# Design review: a helical minibinder against a DUF2795 domain-containing protein

The most distinctive feature of this site is a glutamate on a target helix, flanked by two aspartates and followed closely by a phenylalanine and a leucine. A binder here has to satisfy a cluster of negative charge and a greasy patch almost side by side. The target is a DUF2795 domain-containing protein from Haloferacales, and the binder is a 92-residue helical minibinder. Structures and binding outcomes alike were computed by a prediction model; nothing was measured in the laboratory.

Target sequence: MTEEIKLSRLETELETPSYPADREDLSRTYAGTTVLYADGEEDLGELIDRVPQSTFEDPEDLFLAVQNALPIEAVGEPGQSDGDA

Starting binder sequence: NSRRRTEREIEAMIREVERVLEEGEGLSPEEVARIFLRAEEEEEDPLFRKLFRLGRRLYLYNRRIAGKSPEEAKEIVIARVRQLAYMFNADQ

Predicted structure:
């Protein structure tokens, strides 16, 4: 079963690997893990593969790189906007 | 973990990130990063400190790695910090 991750859980999920880590290893680790955001979804391994850094010192480095690779309008989870209403 | 902040508190944090970016107009990415670092060092609220840290790292990323202009990087950082502030406040 393919794992799916909400954007709000992404930072926590990225803490699992050991750091520093190579982009290539992280891309392989997260291949098949789907990130769910407001207007779609994307494979996390593919997101990682297209960021410009080749290594990441800590989970925050990777989180910010992935976050920045998403369209600005995509940031947020499905149903996050006005979700309390 | 930190308590949830009110919307007024979150918006005040975002305005302070905006002020850092305004103070940094015309400065190098590294100079802007130092303004963020000073703001983070002076702040005691853990969420607010995290937003200054993330604002700094996002600005450097967008200027040095993504190749954005100062204006584009500022707009992106404000938008990303806003989303992250509400997301972190709501979830943890």
């Amino acid at each position: 079963m393919t794992e799916e991750i909400k954007l709000s859980r992404l930072e926590t999920e990225l803490e699992t690997p050991s750091y520093p880590a190579d982009r290539e290893d992280l891309s392989r680790t997260y291949a098949g893990t789907t990130v769910l955001y407001a207007d779609g979804e994307e494979d996390l391994g593919e997101l990682i593969d297209r960021v410009p850094q080749s290594t990441f010192e800590d989970p925050e480095d990777l989180f910010l790189a992935v976050q920045n690779a998403l369209p600005i309008e995509a940031v947020g989870e499905p149903g996050q906007s006005d979700g309390d209403a | 973990n930190s308590r949830r902040r009110t919307e007024r508190e979150i918006e005040a944090m975002i305005r302070e990130v905006e002020r850092v970016l305004e103070e940094g107009e015309g400065l190098s990415p590294e100079e802007v990063a130092r303004i963020f670092l000073r703001a983070e060092e002076e702040e005691e609220d853990p969420l607010f400190r995290k937003l200054f840290r993330l604002g700094r790292r996002l600005y450097l990323y967008n200027r040095r790695i993504a190749g954005k202009s100062p204006e584009e990087a500022k707009e992106i950082v404000i938008a990303r910090v806003r989303q992250l502030a509400y997301m972190f406040n709501a979830d943890q």

The glutamate is target Glu60, its acidic neighbors are Asp58 and Asp61, and the greasy pair is Phe63 and Leu64. In the starting model, binder helix 3 covered this region. Arg53 and Arg57 paired with the acids, while Leu54 and Leu58 lay against Leu64. Further along the helix, Tyr61, Asn62 and Ile65 reached target Pro52, Gln53, Ala65 and Asn68. Helix 4 added Arg80, which hydrogen-bonded to the target backbone at Gln67, Asn68 and Leu70, and Leu84, which met Phe63.

Each trial below was compared with the running best, which at the outset was the starting design.

## Trial 1: Lys50 to Arg and Phe88 to Asn

Binder Lys50, near the start of helix 3, formed a salt bridge with target Glu11. Phe88, on helix 4, lay at the edge of Glu11 and Phe63. The two substitutions were made together.

What Lys50 to Arg with Phe88 to Asn did to predicted binding was weaken it, so the starting design remained the running best. The variant's placement was too uncertain for its new contacts to be read. Asparagine is polar where phenylalanine was greasy, which may have contributed, but the two changes were not separated.

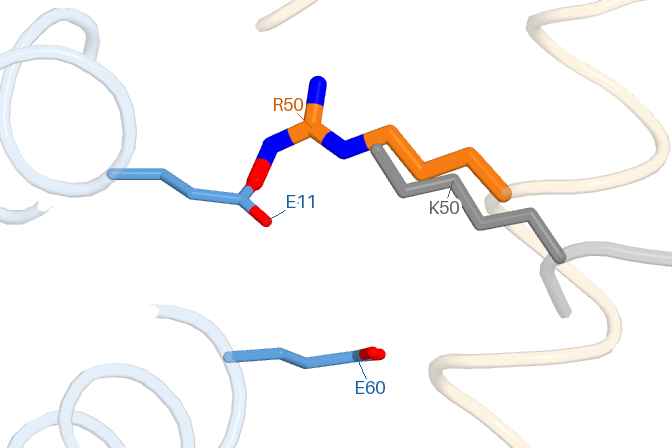
Binder Lys50 to Arg near target Glu11 and Glu60, with the old side chain in gray, the new one in orange and the target's residues in blue. In every panel, a dashed line is a polar contact in that particular model; only those that persist from model to model count as bonds in the text.

## Trial 2: Arg57 to Trp

Binder Arg57 sat mid-helix 3, in salt bridges with target Asp58, Glu60 and Asp61, and also lay along Glu60 and Leu64.

Arg57 to Trp was predicted to render the binder less potent at binding the target than the running best, which was kept. The model did not settle on a dependable position for the variant, so no contacts can be assigned to Trp57. The likely reason is charge: tryptophan is large and aromatic but neutral, and cannot form salt bridges with three acids.

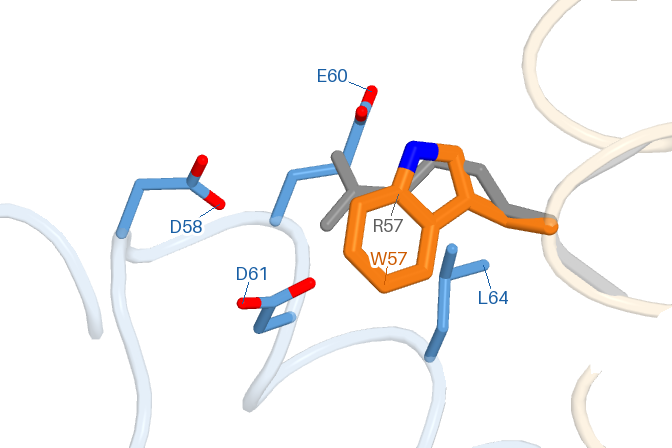
Binder Arg57 to Trp, with the variant laid onto the earlier design's pose, beside target Asp58, Glu60, Asp61 and Leu64.

## Trial 3: Lys50 to Pro and Arg80 to Lys

Lys50 again began in its salt bridge with target Glu11. Arg80, on helix 4, hydrogen-bonded to the backbone of Gln67, Asn68 and Leu70 and lay against Gln67, Asn68, Ile72 and Val75.

It was binding to the target that was assessed for the Lys50 to Pro and Arg80 to Lys variant; it was predicted to bind about as strongly as the running best, which stayed in place. Pro50 made no lasting contact. Lys80 kept its hydrogen bonds to the backbone of Gln67 and Leu70 and its contact with Ile72. Lysine's shared positive charge and long side chain may explain why much of the role at 80 survived.

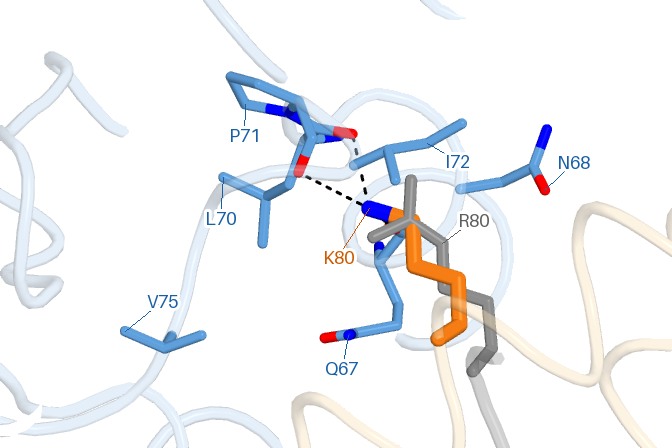
Binder Arg80 to Lys beside target Gln67, Asn68, Leu70, Pro71, Ile72 and Val75.

## Trial 4: Ala66 to Ile

Binder Ala66, toward the end of helix 3, only grazed target Asn68.

On the matter of Ala66 to Ile, predicted binding improved. The variant became the running best, and Ile66 was carried forward. The new side chain rested against target Pro52, while neighboring Ile65 gave up its own contact there. Elsewhere, Leu54 moved from Leu64 to Phe63, and binder Asp91 gained a salt bridge with target Lys6. A plausible reason is that isoleucine offers more greasy surface than alanine beside a proline.

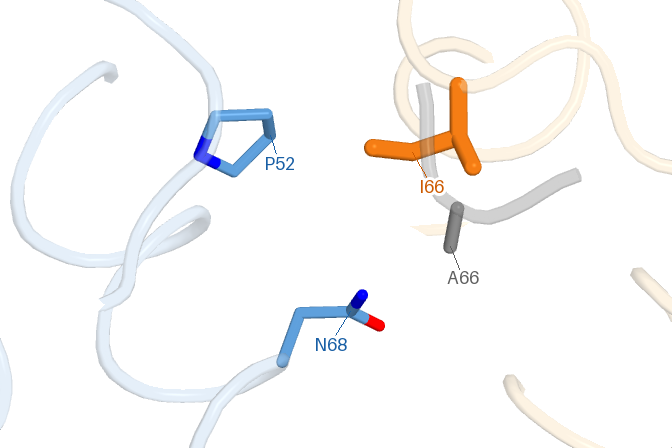
Binder Ala66 to Ile beside target Pro52 and Asn68.

## Trial 5: Glu7 to Arg and Arg57 to Lys

Binder Glu7, on helix 1, had no steady contact with the target. Arg57 held salt bridges with target Glu60 and Asp61 and lay against Glu60 and Leu64.

The binder with Glu7 to Arg and Arg57 to Lys was expected to bind the target about as avidly as the running best, which was retained. Lys57 formed salt bridges with Asp58, Glu60 and Asp61 and still touched Glu60 and Leu64; Arg7 reached Gly79. Lysine carries the same positive charge as arginine, which probably lets it serve the same acids.

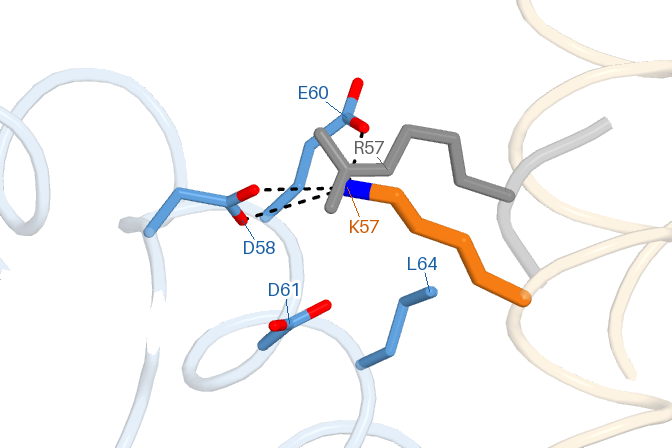
Binder Arg57 to Lys beside target Asp58, Glu60, Asp61 and Leu64.

## Trial 6: Glu7 to Arg

This substitution was also tried alone, again starting from a Glu7 without steady target contacts.

What Glu7 to Arg did to predicted binding was leave it about as it was, and the running best did not change. Arg7 formed a salt bridge with target Asp82, near the end of the target chain. At the same time, the salt bridge between binder Asp91 and target Lys6 disappeared. One gained and one lost ionic contact may roughly offset each other.

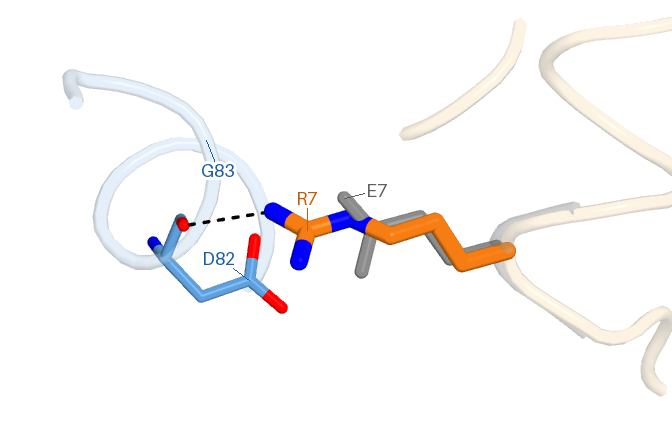
Binder Glu7 to Arg beside target Asp82 and Gly83, with the old binder laid onto the new pose.

## Trial 7: Arg57 to Tyr

Arg57 was in the same setting as before: salt bridges with target Glu60 and Asp61, and contact with Glu60 and Leu64.

Arg57 to Tyr was predicted to render the binder less potent at binding the target than the running best, which was kept. No trustworthy arrangement emerged for Tyr57, so its contacts remain unknown. Tyrosine has a polar hydroxyl but normally no positive charge, and that is the likely shortfall beside these acids.

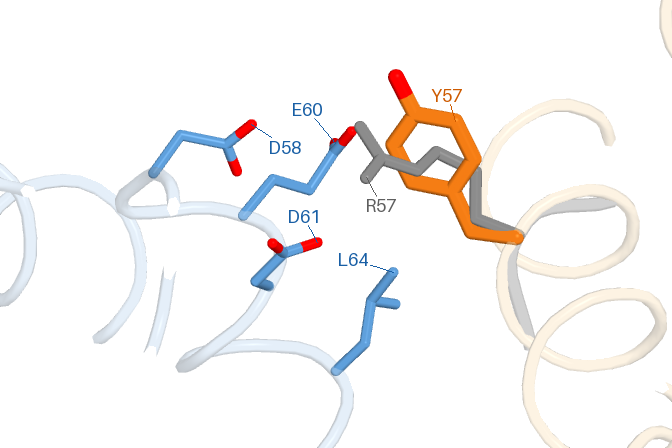
Binder Arg57 to Tyr, with the variant laid onto the earlier design's pose, beside target Asp58, Glu60, Asp61 and Leu64.

## Trial 8: Leu54 to Asp and Arg80 to Glu

Binder Leu54, on helix 3, lay against target Phe63. Arg80 hydrogen-bonded to the backbone of Gln67, Asn68 and Leu70 and touched Gln67, Asn68 and Ile72.

It was binding to the target that was assessed for the Leu54 to Asp and Arg80 to Glu variant; it was predicted to bind less strongly than the running best, which stood. The model gave no reliable view of the new contacts. Both substitutions introduced negative charge against a strongly acidic target, a likely source of trouble, though their separate effects are unknown.

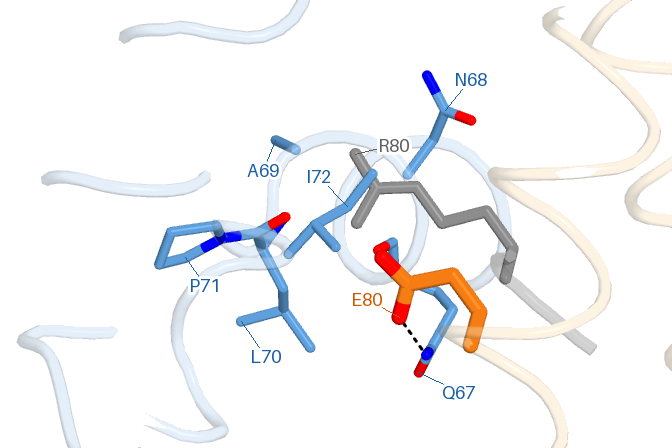
Binder Arg80 to Glu beside target Gln67, Asn68, Ala69, Leu70, Pro71 and Ile72.

## Trial 9: Ile66 to Met

Binder Ile66, carried in the running best, rested against target Pro52.

On the matter of Ile66 to Met, predicted binding was essentially unaffected, and Ile66 was retained. Met66 made only slight contact with Pro52 and Asn68, but Ile65 regained Pro52. Leu54 shifted from Phe63 to Leu64. Methionine is also greasy and of similar bulk, which may be why the exchange cost little.

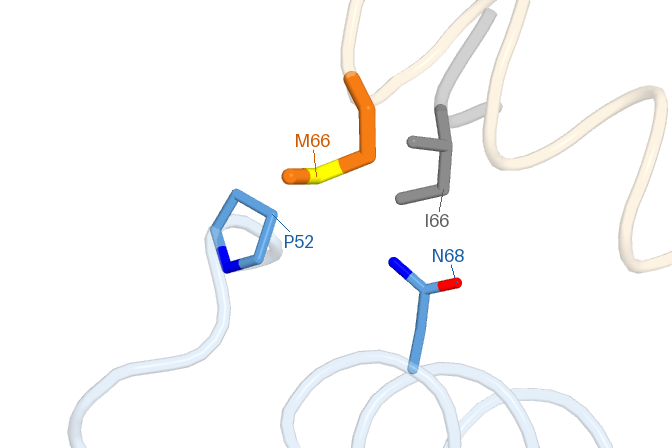
Binder Ile66 to Met beside target Pro52 and Asn68.

## Trial 10: Leu54 to Pro

Leu54, within helix 3, was in contact with target Phe63.

The binder with Leu54 to Pro was expected to bind the target less avidly than the running best, which was kept. The predicted complex was too unsettled to show what Pro54 touched. Proline generally disrupts the interior of a helix, so the damage may have extended beyond the lost leucine side chain.

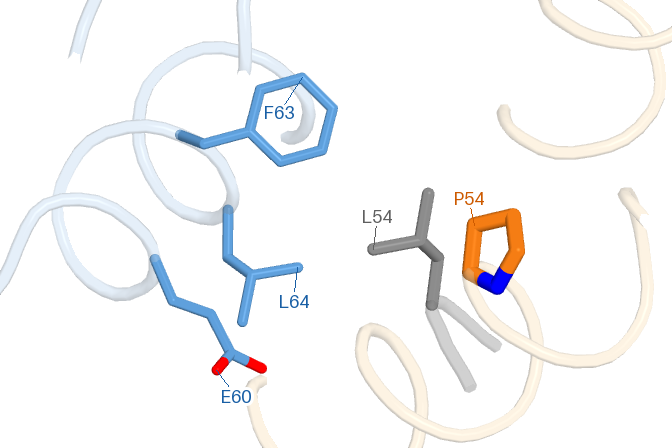
Binder Leu54 to Pro beside target Glu60, Phe63 and Leu64.

## Trial 11: Arg53 to Ala and Tyr61 to Asn

Binder Arg53 formed a salt bridge with target Glu60. Tyr61, two turns further along helix 3, hydrogen-bonded to Gln53 and lay against Gln53, Ala65 and Asn68.

What Arg53 to Ala with Tyr61 to Asn did to predicted binding was weaken it, leaving the running best in place. No replacement contacts could be read with confidence. Alanine removed the positive charge facing Glu60, which may have mattered, but the pair does not show how much either position contributed.

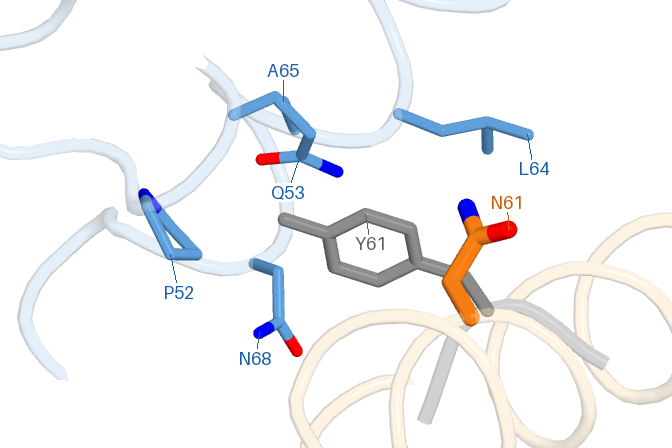
Binder Tyr61 to Asn beside target Pro52, Gln53, Leu64, Ala65 and Asn68.

## Trial 12: Leu54 to Tyr and Ile65 to Val

Leu54 touched target Phe63, and Ile65 touched target Gln53.

Leu54 to Tyr with Ile65 to Val was predicted to render the binder about equally potent at binding the target, relative to the running best, which was retained. Tyr54 hydrogen-bonded to Glu11 and lay against Glu60 and Phe63; Val65 only skimmed Pro52. Tyrosine's aromatic ring can still meet a greasy surface, while valine remains greasy though smaller, which may account for the tolerance.

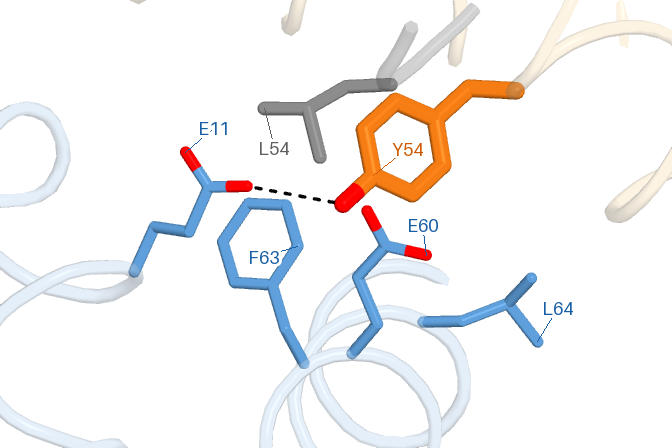
Binder Leu54 to Tyr beside target Glu11, Glu60, Phe63 and Leu64.

## Trial 13: Arg57 to His and Ala79 to Gly

Arg57 held its salt bridges with target Glu60 and Asp61 and its contacts with Glu60 and Leu64. Ala79, on helix 4, lay against target Ile72.

It was binding to the target that was assessed for the Arg57 to His and Ala79 to Gly variant; it was predicted to bind less strongly than the running best, which was kept. The variant's pose was not dependable enough to describe. Histidine is often neutral and glycine tends to loosen helices, so either change could have contributed.

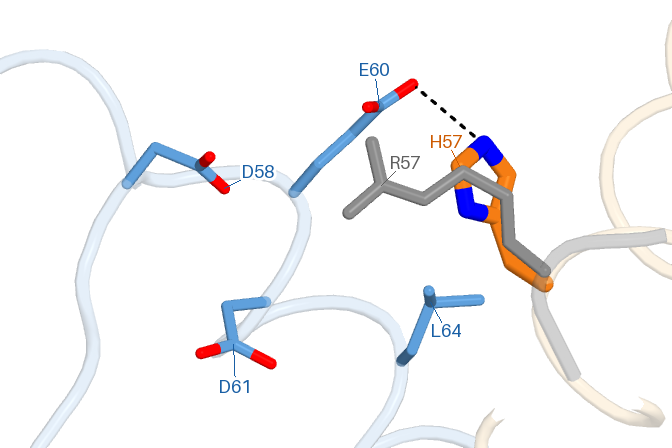
Binder Arg57 to His beside target Asp58, Glu60, Asp61 and Leu64.

## Trial 14: Glu42 to Arg and Tyr61 to Leu

Binder Glu42, on helix 2, had no steady target contact. Tyr61 hydrogen-bonded to target Gln53 and lay against Gln53, Ala65 and Asn68.

On the matter of Glu42 to Arg with Tyr61 to Leu, predicted binding improved by a large margin. The variant became the running best, and both substitutions were carried forward. Arg42 still touched nothing steadily, and Leu61 kept only Asn68. Ile65 regained Pro52, and Gln83 regained Val75. These contacts do not explain so large a gain, and the two changes were not separated.

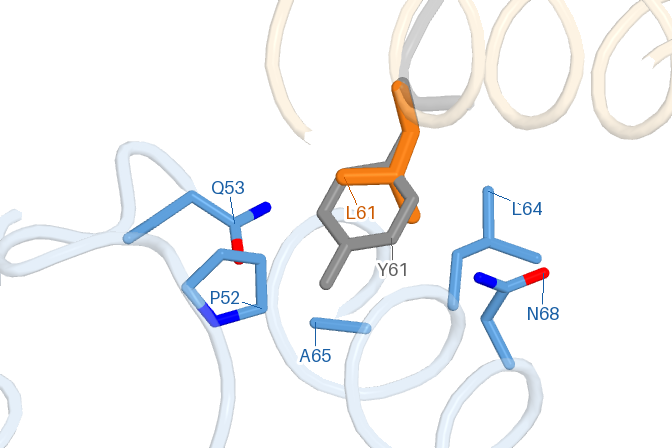
Binder Tyr61 to Leu beside target Pro52, Gln53, Leu64, Ala65 and Asn68, with the old binder laid onto the new pose.

## Trial 15: Leu54 to Phe

In the new running best, Leu54 lay against target Glu60 and Leu64.

The binder with Leu54 to Phe was expected to bind the target about as avidly as the running best, so Leu54 stayed. Phe54 kept both contacts and added Phe63. Phenylalanine is larger but just as greasy, which fits an exchange of little consequence.

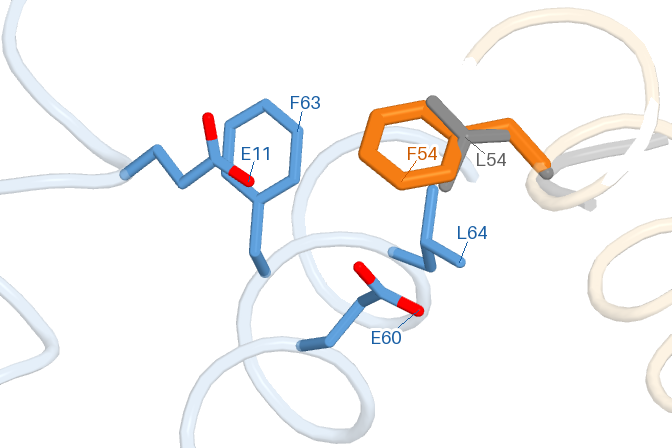
Binder Leu54 to Phe beside target Glu11, Glu60, Phe63 and Leu64.

## Trial 16: Arg57 to His and Asp91 to Thr

Arg57 now held salt bridges with target Asp58, Glu60 and Asp61 and touched Glu60 and Leu64. Asp91, near the end of the binder, merely skirted target Ser8.

What Arg57 to His with Asp91 to Thr did to predicted binding was weaken it greatly, and the running best was kept. His57 retained a hydrogen bond to Glu60 and contact with Leu64, but no salt bridges; Thr91 still only skirted Ser8. The lost charge pairing at 57 is a likely contributor, though the trial does not isolate it.

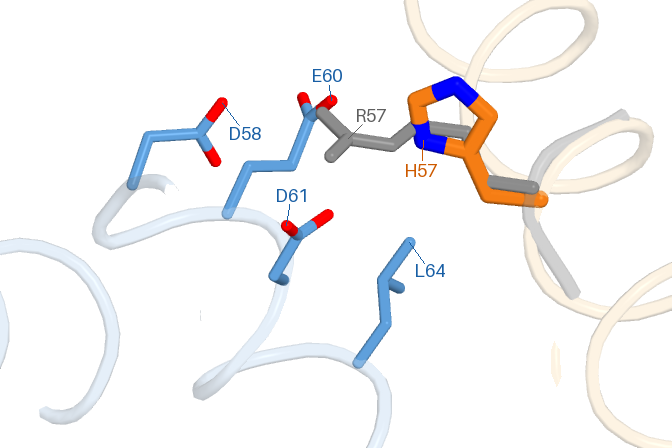
Binder Arg57 to His beside target Asp58, Glu60, Asp61 and Leu64.

## Trial 17: Leu58 to Met

Binder Leu58, one turn beyond Leu54 on helix 3, lay against target Leu64 and Asn68.

Leu58 to Met was predicted to render the binder about equally potent at binding the target, relative to the running best, which kept Leu58. Met58 stayed against Asn68 but lost Leu64. The two side chains are similarly greasy, which may explain the small effect.

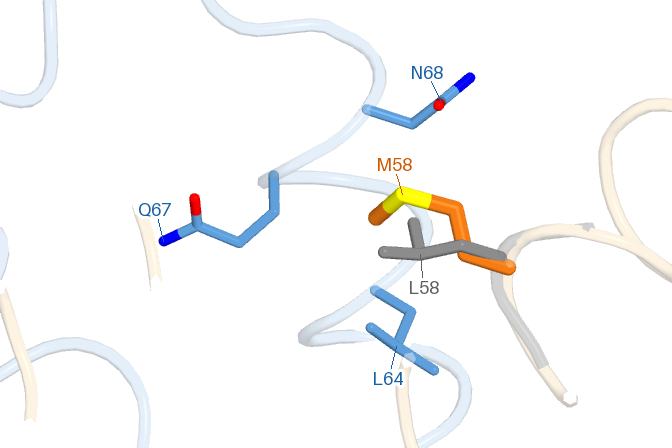
Binder Leu58 to Met beside target Leu64, Gln67 and Asn68.

## Trial 18: Arg53 to Tyr

Arg53 formed a salt bridge with target Glu60 and lay against it.

It was binding to the target that was assessed for the Arg53 to Tyr variant; it was predicted to bind far less strongly than the running best, which was retained. Tyr53 hydrogen-bonded to Glu60 and stayed against it, but the salt bridge was gone, and Leu54 and Arg57 no longer touched Glu60. A neutral hydroxyl was probably a poor substitute for a positive charge here.

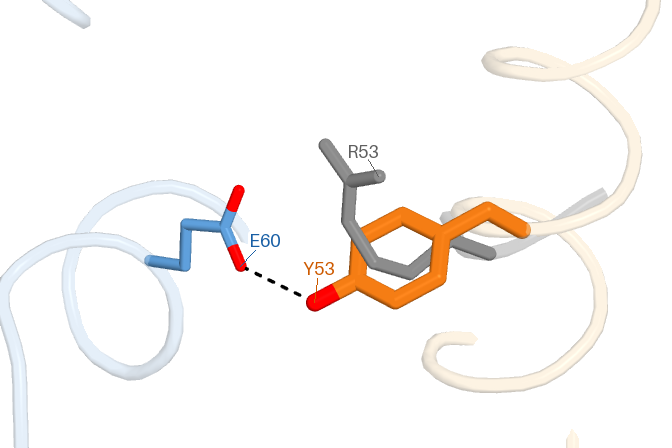
Binder Arg53 to Tyr beside target Glu60.

## The resulting design

The overall best was the variant from trial 14, carrying Arg42, Leu61 and Ile66. It was predicted to bind far more strongly than the starting design.

Final binder sequence: NSRRRTEREIEAMIREVERVLEEGEGLSPEEVARIFLRAEEREEDPLFRKLFRLGRRLYLLNRRIIGKSPEEAKEIVIARVRQLAYMFNADQ

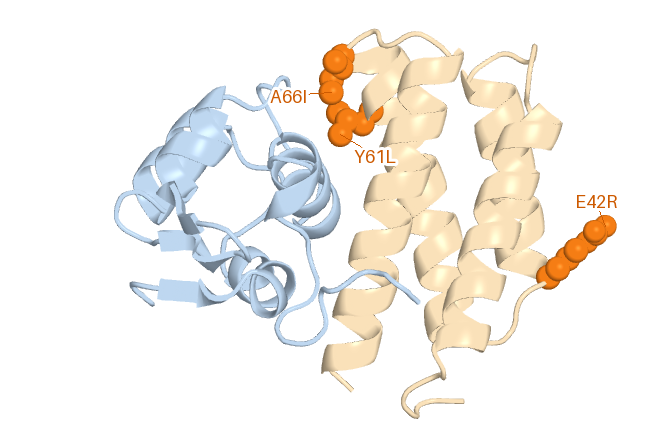
The whole final complex, with the target in pale blue, the binder in pale orange and the side chains that differ from the start shown as orange spheres.

## What this target wants from a binder

The predictions favor a positively charged pair on helix 3 facing target Asp58, Glu60 and Asp61. Position 57 accepted lysine in place of arginine, whereas tryptophan and tyrosine weakened predicted binding, as did both pairs containing histidine. At 53, arginine is favored: tyrosine alone was costly, even with a hydrogen bond to Glu60.

Beside those charges, positions 54 and 58 favor greasy side chains against Phe63, Leu64 and Asn68. Phenylalanine worked about as well as leucine at 54, as did tyrosine when paired with Val65, and methionine served at 58. Proline at 54 is best avoided, and aspartate there is suspect, though it was tried only alongside Glu80.

Near Pro52, the predictions favor a bulky greasy residue at 66, either isoleucine or methionine, with Ile65 close by. Leucine at 61 belongs to the best design, but its benefit cannot be separated from that of Arg42.

On helix 4, a long, positively charged side chain at 80 suits the exposed backbone around Gln67 to Leu70. Arginine is the safer choice, since lysine was tested only together with Pro50. That same pair suggests the salt bridge from Lys50 to Glu11 is not essential. Above all, the predictions advise against trading a charge that faces the acids for a neutral ring.